# Mutating a minibinder against a plasmid stabilization protein

The target is a plasmid stabilization protein from unclassified Gemmatimonadota.

Target sequence, possibly a single domain: MAYTVQLRPAAARALRKLAKVEQKRIGARIDALAANPRPAGAKQLAAPEKLYRVRVGDYRIIYQIRDSVLLVLVVRIGWGVVENRPRNG

Starting binder: MEKEVRLNDNETGRIVVDDDDDDEDANGYIYNVYIDRADGNTYRGWMGWDPVDNEESAKLALLIFRDAFID

Predicted starting complex, target first:
Amino acid sequence: MAYTVQLRPAAARALRKLAKVEQKRIGARIDALAANPRPAGAKQLAAPEKLYRVRVGDYRIIYQIRDSVLLVLVVRIGWGVVENRPRNG
Amino acid sequence: MEKEVRLNDNETGRIVVDDDDDDEDANGYIYNVYIDRADGNTYRGWMGWDPVDNEESAKLALLIFRDAFID
Repeated sequence: MAYTVQLRPAAARALRKLAKVEQKRIGARIDALAANPRPAGAKQLAAPEKLYRVRVGDYRIIYQIRDSVLLVLVVRIGWGVVENRPRNG
Repeated sequence: MEKEVRLNDNETGRIVVDDDDDDEDANGYIYNVYIDRADGNTYRGWMGWDPVDNEESAKLALLIFRDAFID
């Protein structure tokens, strides 16, 4: 049975800030969670809550899975990169 | 708003509200986040978050960012 997907306000706000191309990419990834909330690329975070993370490029979608009510709750969407000094520079 | 938090012996995080955001309802905020590590790497990004108004909530936000982005 497919899960219902909901976005918390902070996640919805983050999504609205993105360019339309990125909204479509991230939206498609979120929709796929309804069919499979634990895809191969998901990582369970070490945070106090049971949070999961999936990737879309440099973006991360952070969500909870509530199996008893078949709910995927997207709690955060963010972007990030690592900056290293080039070693072969 | 700006908070700087020691995350552990090797990492310091900083979280700063993005003032460019005019949405005033209770939908949360965009925060710029930075993690400086003793090995010279710097991690930066942004994340949507509920209001961050104390050191404990700032540390939790930075730790979640760290775990989500830094493998």

Every structure and binding verdict here is computed, not measured.

## R44Q and F65G

Predicted affinity for this mutant is down against the starting binder, which remains the reference, the best design so far. Binder R44 lies against target W79, V81 and E83 and forms a salt bridge with E83; glutamine keeps only the backbone hydrogen bond to target V81. In the binder's helix, F65G removes a ring that covers target G80. Either loss could be responsible.

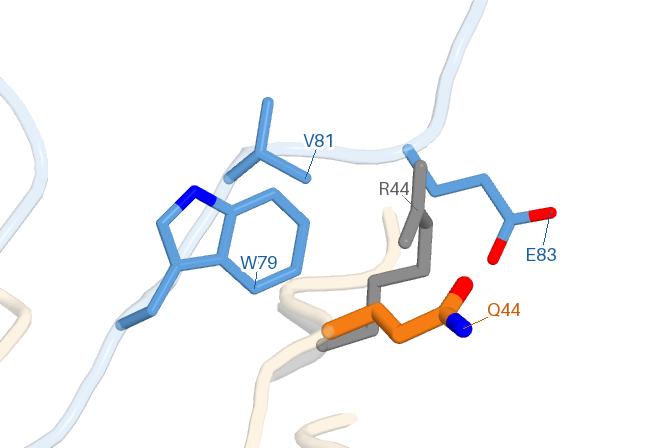
R44Q beside target W79, V81 and E83, with the old side chain gray, the new one orange and target residues blue. Dashes in these pictures mark polar contacts in a single prediction; a bond that most other predictions lack is treated as absent in the text.

## F69W

The F69W variant is likely to bind about as well as the reference and is not kept. Both rings sit against target R60, G78, W79 and G80, and tryptophan adds hydrogen bonds to the target backbone at D58 and G80. Binder M47 loses contact with target R76 and G78, which may cancel the gain.

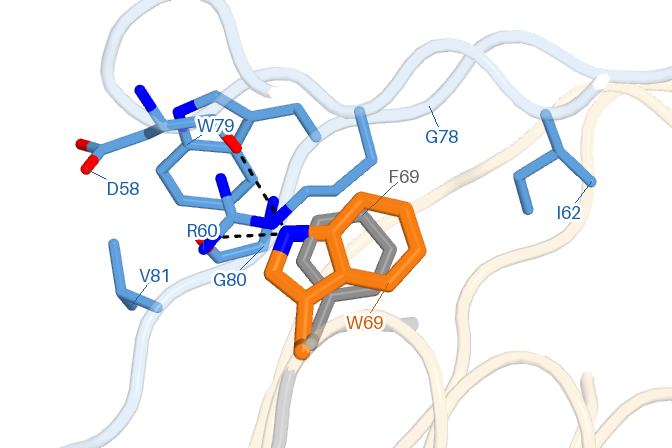
F69W among target D58, R60, G78, W79 and G80.

## L60M

With L60M, predicted binding is essentially untouched, so the reference stands. On the binder's helix, leucine only grazes target P48, while the longer methionine rests against it. Binder D25 also gains a salt bridge with target R13, but neither addition seems to count for much.

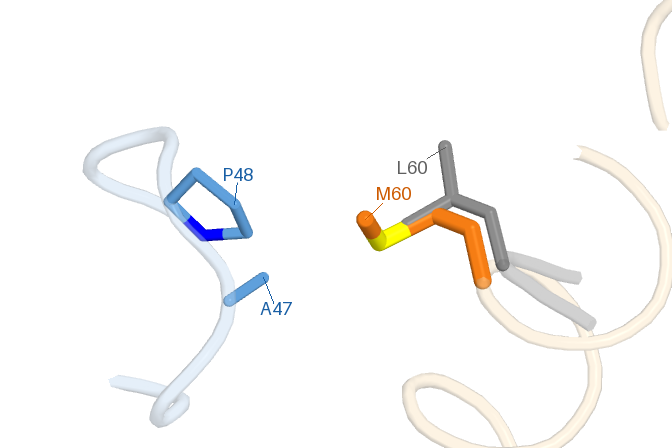
L60M next to target A47 and P48.

## Y29K and I30A

Against the reference, this pair is predicted to make a poorer binder and is dropped. Binder I30 reaches from a strand to R13, A14 and K17 on a target helix, whereas binder Y29 only brushes R13. Neither replacement holds a contact, and binder D18, N27 and G28 lose theirs too. I suspect the missing isoleucine bulk, though the mutations are not tested separately.

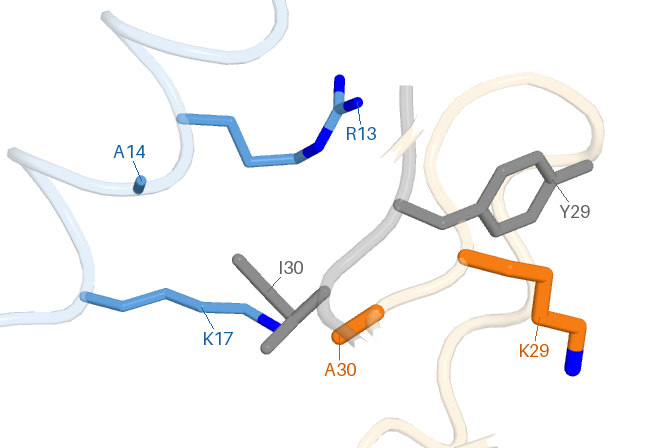
I30A and Y29K with target R13, A14 and K17.

## D23G and D25V

Modelled in complex with the target, this mutant seems no different as a binder and is not kept. Binder D23 gives up salt bridges to target R13 and R16, and position 25 loses a marginal contact with R13. Those loop charges appear dispensable, perhaps because water competes well for such ion pairs.

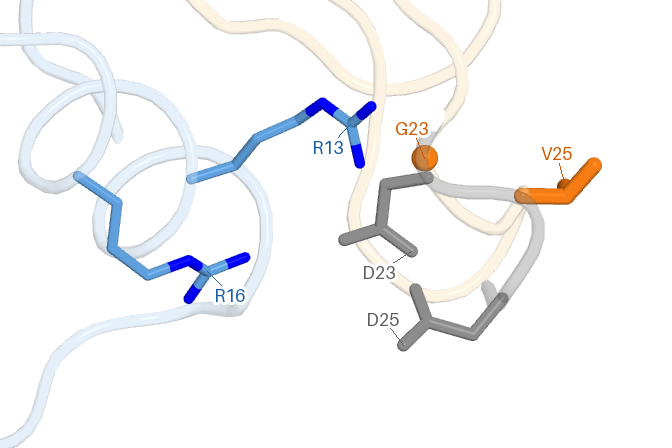
D23G and D25V near target R13 and R16.

## F69K

For F69K the affinity prediction points down, so phenylalanine stays. Lysine contacts target G80 and V81 and hydrogen bonds to the G80 backbone, but gives up the ring's packing against target R60, G78 and W79. It also puts a positive charge near R60. Lost packing and repulsion plausibly both contribute.

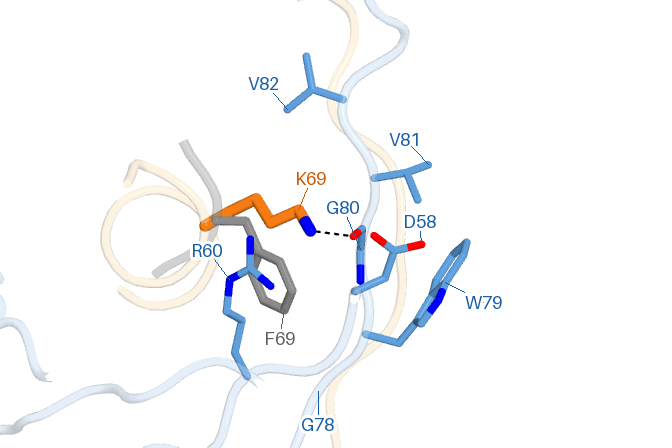
F69K with target R60 and the stretch from G78 to V82.

## D50K

The D50K variant is expected to bind less avidly than the reference and is discarded. Binder D50, in a loop, forms salt bridges with target R8 and R76, while lysine finds no lasting partner. Charge reversal beside two arginines is the likely problem, although binder D18 and I30 also lose contact with target K17.

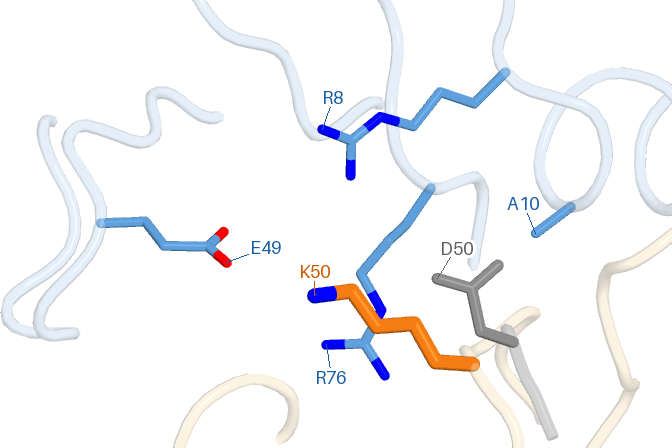
D50K near target R8, A10, E49 and R76.

## G28V and I70E

With these two mutations, predicted binding improves, and the mutant becomes the reference. Binder G28 offers only a backbone hydrogen bond to target R13; valine instead lays a nonpolar side chain against target P9, A10 and R13. At binder position 70, a glancing contact with target K43 becomes a backbone hydrogen bond, and the new acid suits that basic neighbour. Either mutation could supply the gain.

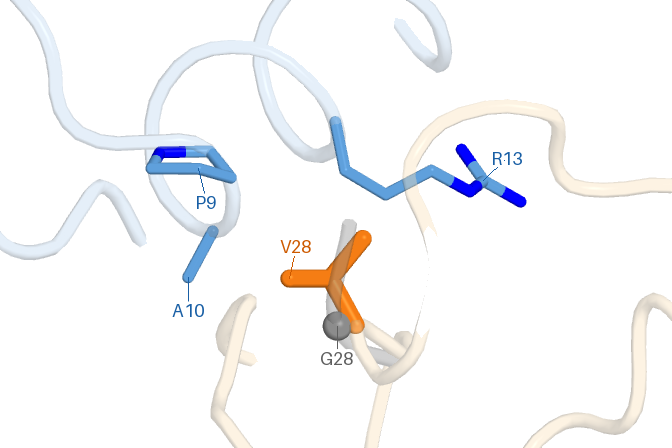
G28V beside target P9, A10 and R13.

## D22P

Compared with the new reference, D22P is predicted to give a better binder and is carried forward. The aspartate has no stable target contact, and proline only skims target R13 and R16. Its neighbours do more: binder D19 gains a salt bridge with R13, and binder D21 gains backbone hydrogen bonds to both arginines. Proline restricts the backbone, so it may hold this loop in a useful shape.

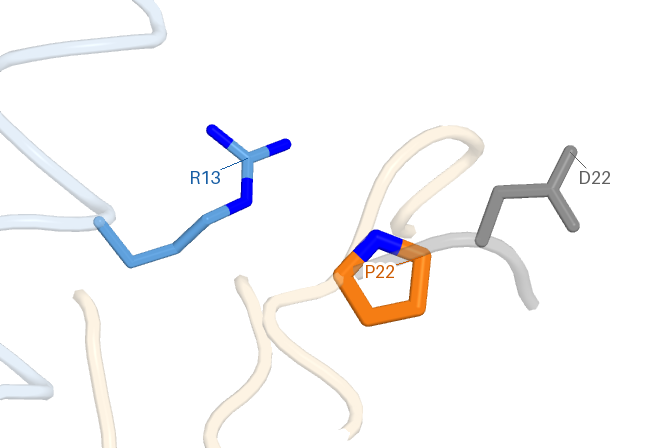
D22P near target R13, with the old binder laid onto the new pose.

## D21N, D23P and Y43W

In the modelled complex this mutant looks like a weaker binder, and the reference stands. Asparagine at binder position 21 touches target K17 but loses the salt bridge to target R16 and the backbone hydrogen bonds to R13 and R16. Binder position 23 loses only faint contacts, and either ring at 43 rests on target V82. The disturbed loop is the likelier cause, through D21N, D23P or both.

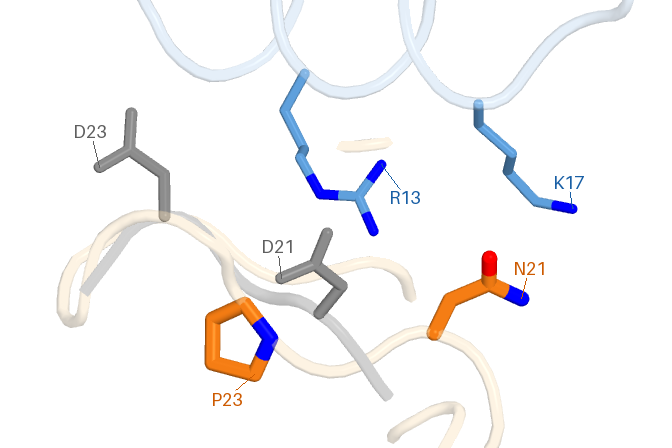
D21N and D23P near target R13 and K17, with the old binder laid onto the new pose.

## W49Q and D67A

Predicted affinity is flat for this pair, and neither mutation is kept. Binder position 49 trades packing against target R76 for a hydrogen bond to it. Alanine at 67 still touches target L45 but loses the aspartate's polar links to target K43 and A46. Those links look substantial, yet seem dispensable here.

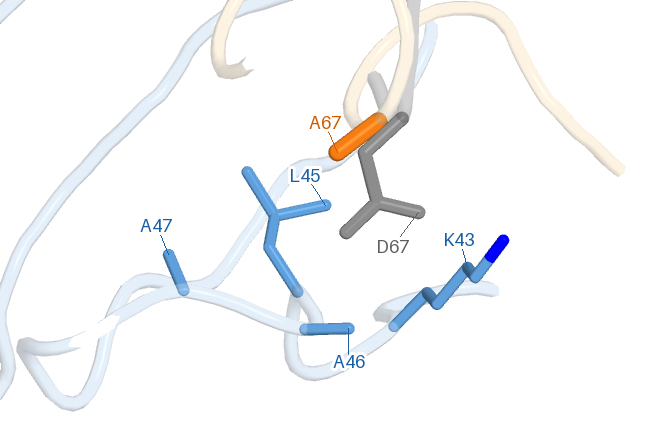
D67A beside target K43, L45, A46 and A47.

## W49Q

On its own, W49Q is expected to bind about as well as the reference, so tryptophan stays. Glutamine again hydrogen bonds to target R76. Binder D50 loses its salt bridge to that arginine, while binder D71 gains one with target R55. This neutral result suggests that W49Q is not masking a large cost of D67A in the previous mutant.

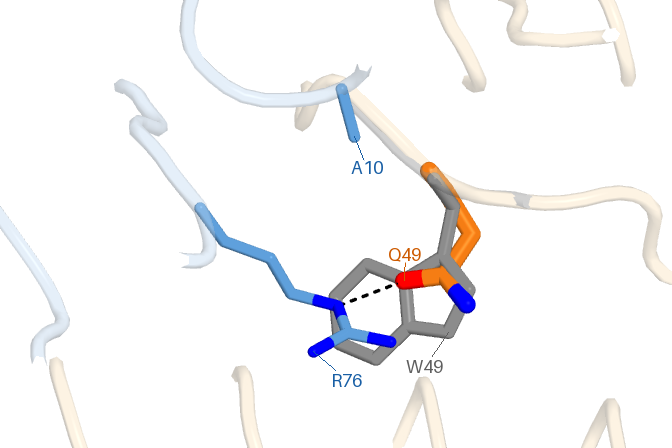
W49Q with target A10 and R76.

## D19R, D21T and F69L

Make these three mutations and predicted binding is severely compromised, so none is kept. Binder positions 19 and 21 lose their links to target R13 and R16. Leucine at 69 leaves the site formed by target R60, W79 and G80 for V82 and R85, and the whole binder sits differently. Losing both the loop acids and the ring may remove two anchors at once.

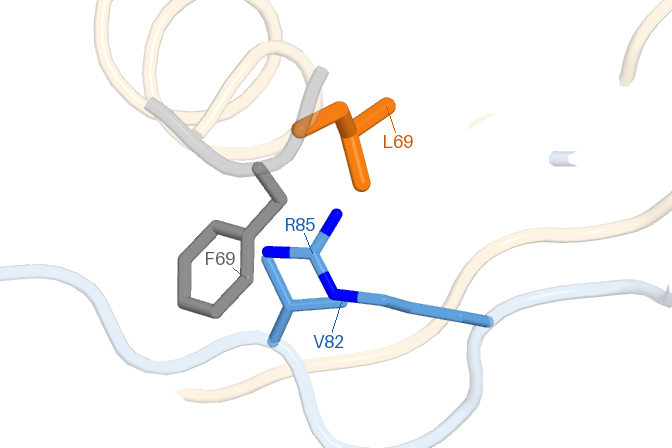
F69L near target V82 and R85, with the old binder laid onto the new pose.

## D19L, I64L and F69I

Relative to the reference, this set is predicted to yield a far poorer binder and is dropped. The pose shifts again, and binder position 19 loses its salt bridge with target R13. Isoleucine at 69 moves to target V82, while position 64 goes from target A47 to R60, I62 and G78. An aliphatic residue may be a poor substitute for the ring, but its share cannot be isolated.

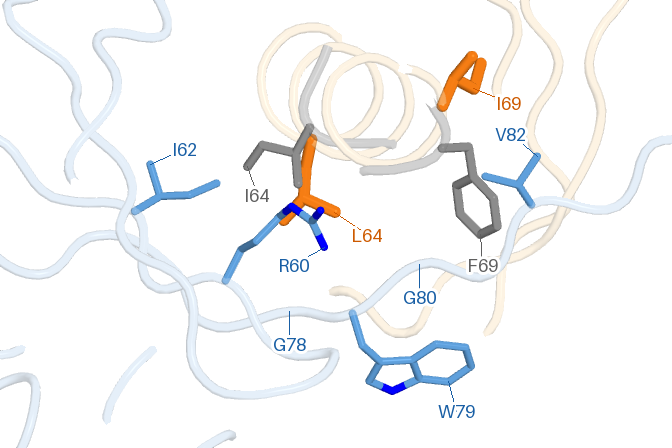
I64L and F69I with target R60, I62, G78 and V82, the old binder laid onto the new pose.

## N41K, D67K and F69W

Modelled with the target, this mutant appears to be a stronger binder and becomes the reference. Binder N41 has only marginal contacts, whereas lysine lies against target V82. Lysine at 67 retains just light contact with target K43, L45 and A46, but binder E70 and D71 gain salt bridges to target K43 and R55, respectively.

Tryptophan at 69 keeps the phenylalanine's contacts, adds target G78, and hydrogen bonds to the target backbone at D58 and G80. Binder M47 again loses its packing. Since F69W alone is neutral in the starting binder, the gain may come from the lysines or depend on the combination with other mutations.

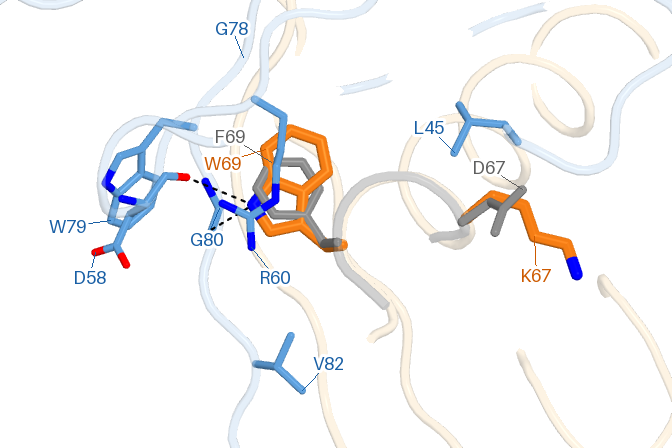
F69W and D67K with target L45, D58, R60, G78, W79 and G80.

## D39A

The affinity prediction for D39A is sharply down, and the reference stands. Neither side chain at this binder loop position holds a target contact, so local contacts do not explain the drop. Elsewhere, binder D19 loses its salt bridge to target R13, and binder D21 its backbone hydrogen bonds to target R13 and R16, although binder M47 regains some packing. An indirect effect on the binder's shape is possible.

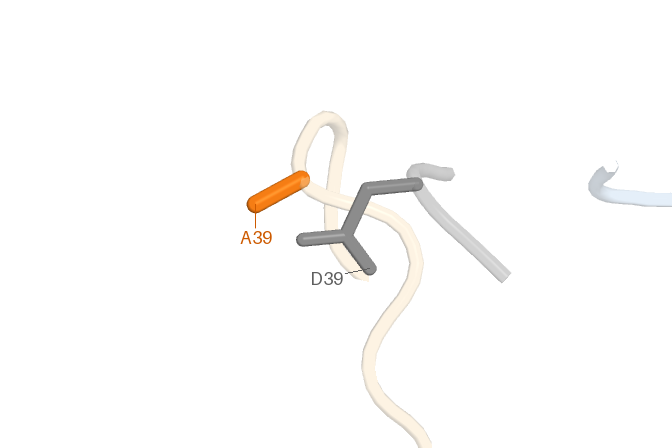
D39A, with no target residue close enough to be drawn.

## What this target wants from a binder

The best design carries D22P, G28V, N41K, D67K, F69W and I70E. It is predicted to bind far better than the starting binder, and its interface is modelled with confidence.

Final sequence: MEKEVRLNDNETGRIVVDDDDPDEDANVYIYNVYIDRADGKTYRGWMGWDPVDNEESAKLALLIFRKAWED

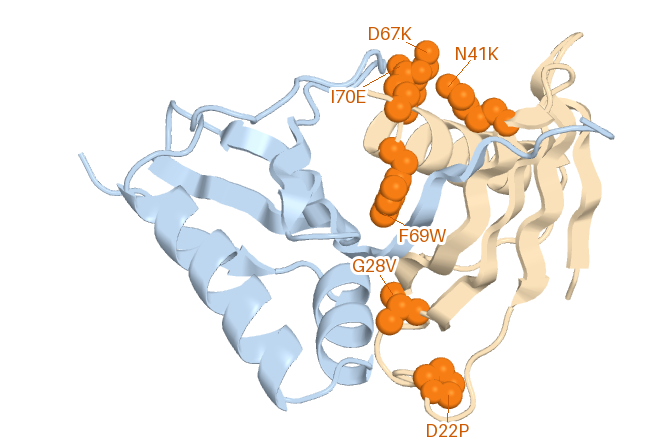
The final complex, with the target pale blue, the binder pale orange and side chains that differ from the start as orange spheres.

The predictions favor a binder strand, positions 40 to 48, that pairs its backbone with the target between I77 and R85. Along it, binder R44 meets target E83, and binder W46 sets a large ring between the target's helix and strand. Nonpolar side chains at binder 28 and 30 cover that helix from P9 to K17. An aromatic residue at binder 69 suits the site around target R60, W79 and G80; every mutant with a nonaromatic residue there fares worse, though only lysine is tried alone.

Around this core, the predictions favor acids facing the target's basic residues: binder 19 and 21 toward R13 and R16, supported by proline at 22, then 50 toward R76, and 70 and 71 toward K43 and R55. Binder positions 25, 49, 60 and 67 seem tolerant of the changes tried. The models argue against reversing the charge at 50, stripping the acids at 19 and 21, or trimming side chains in the packed core. They also favor keeping aspartate at 39, even though it has no lasting contact with the target.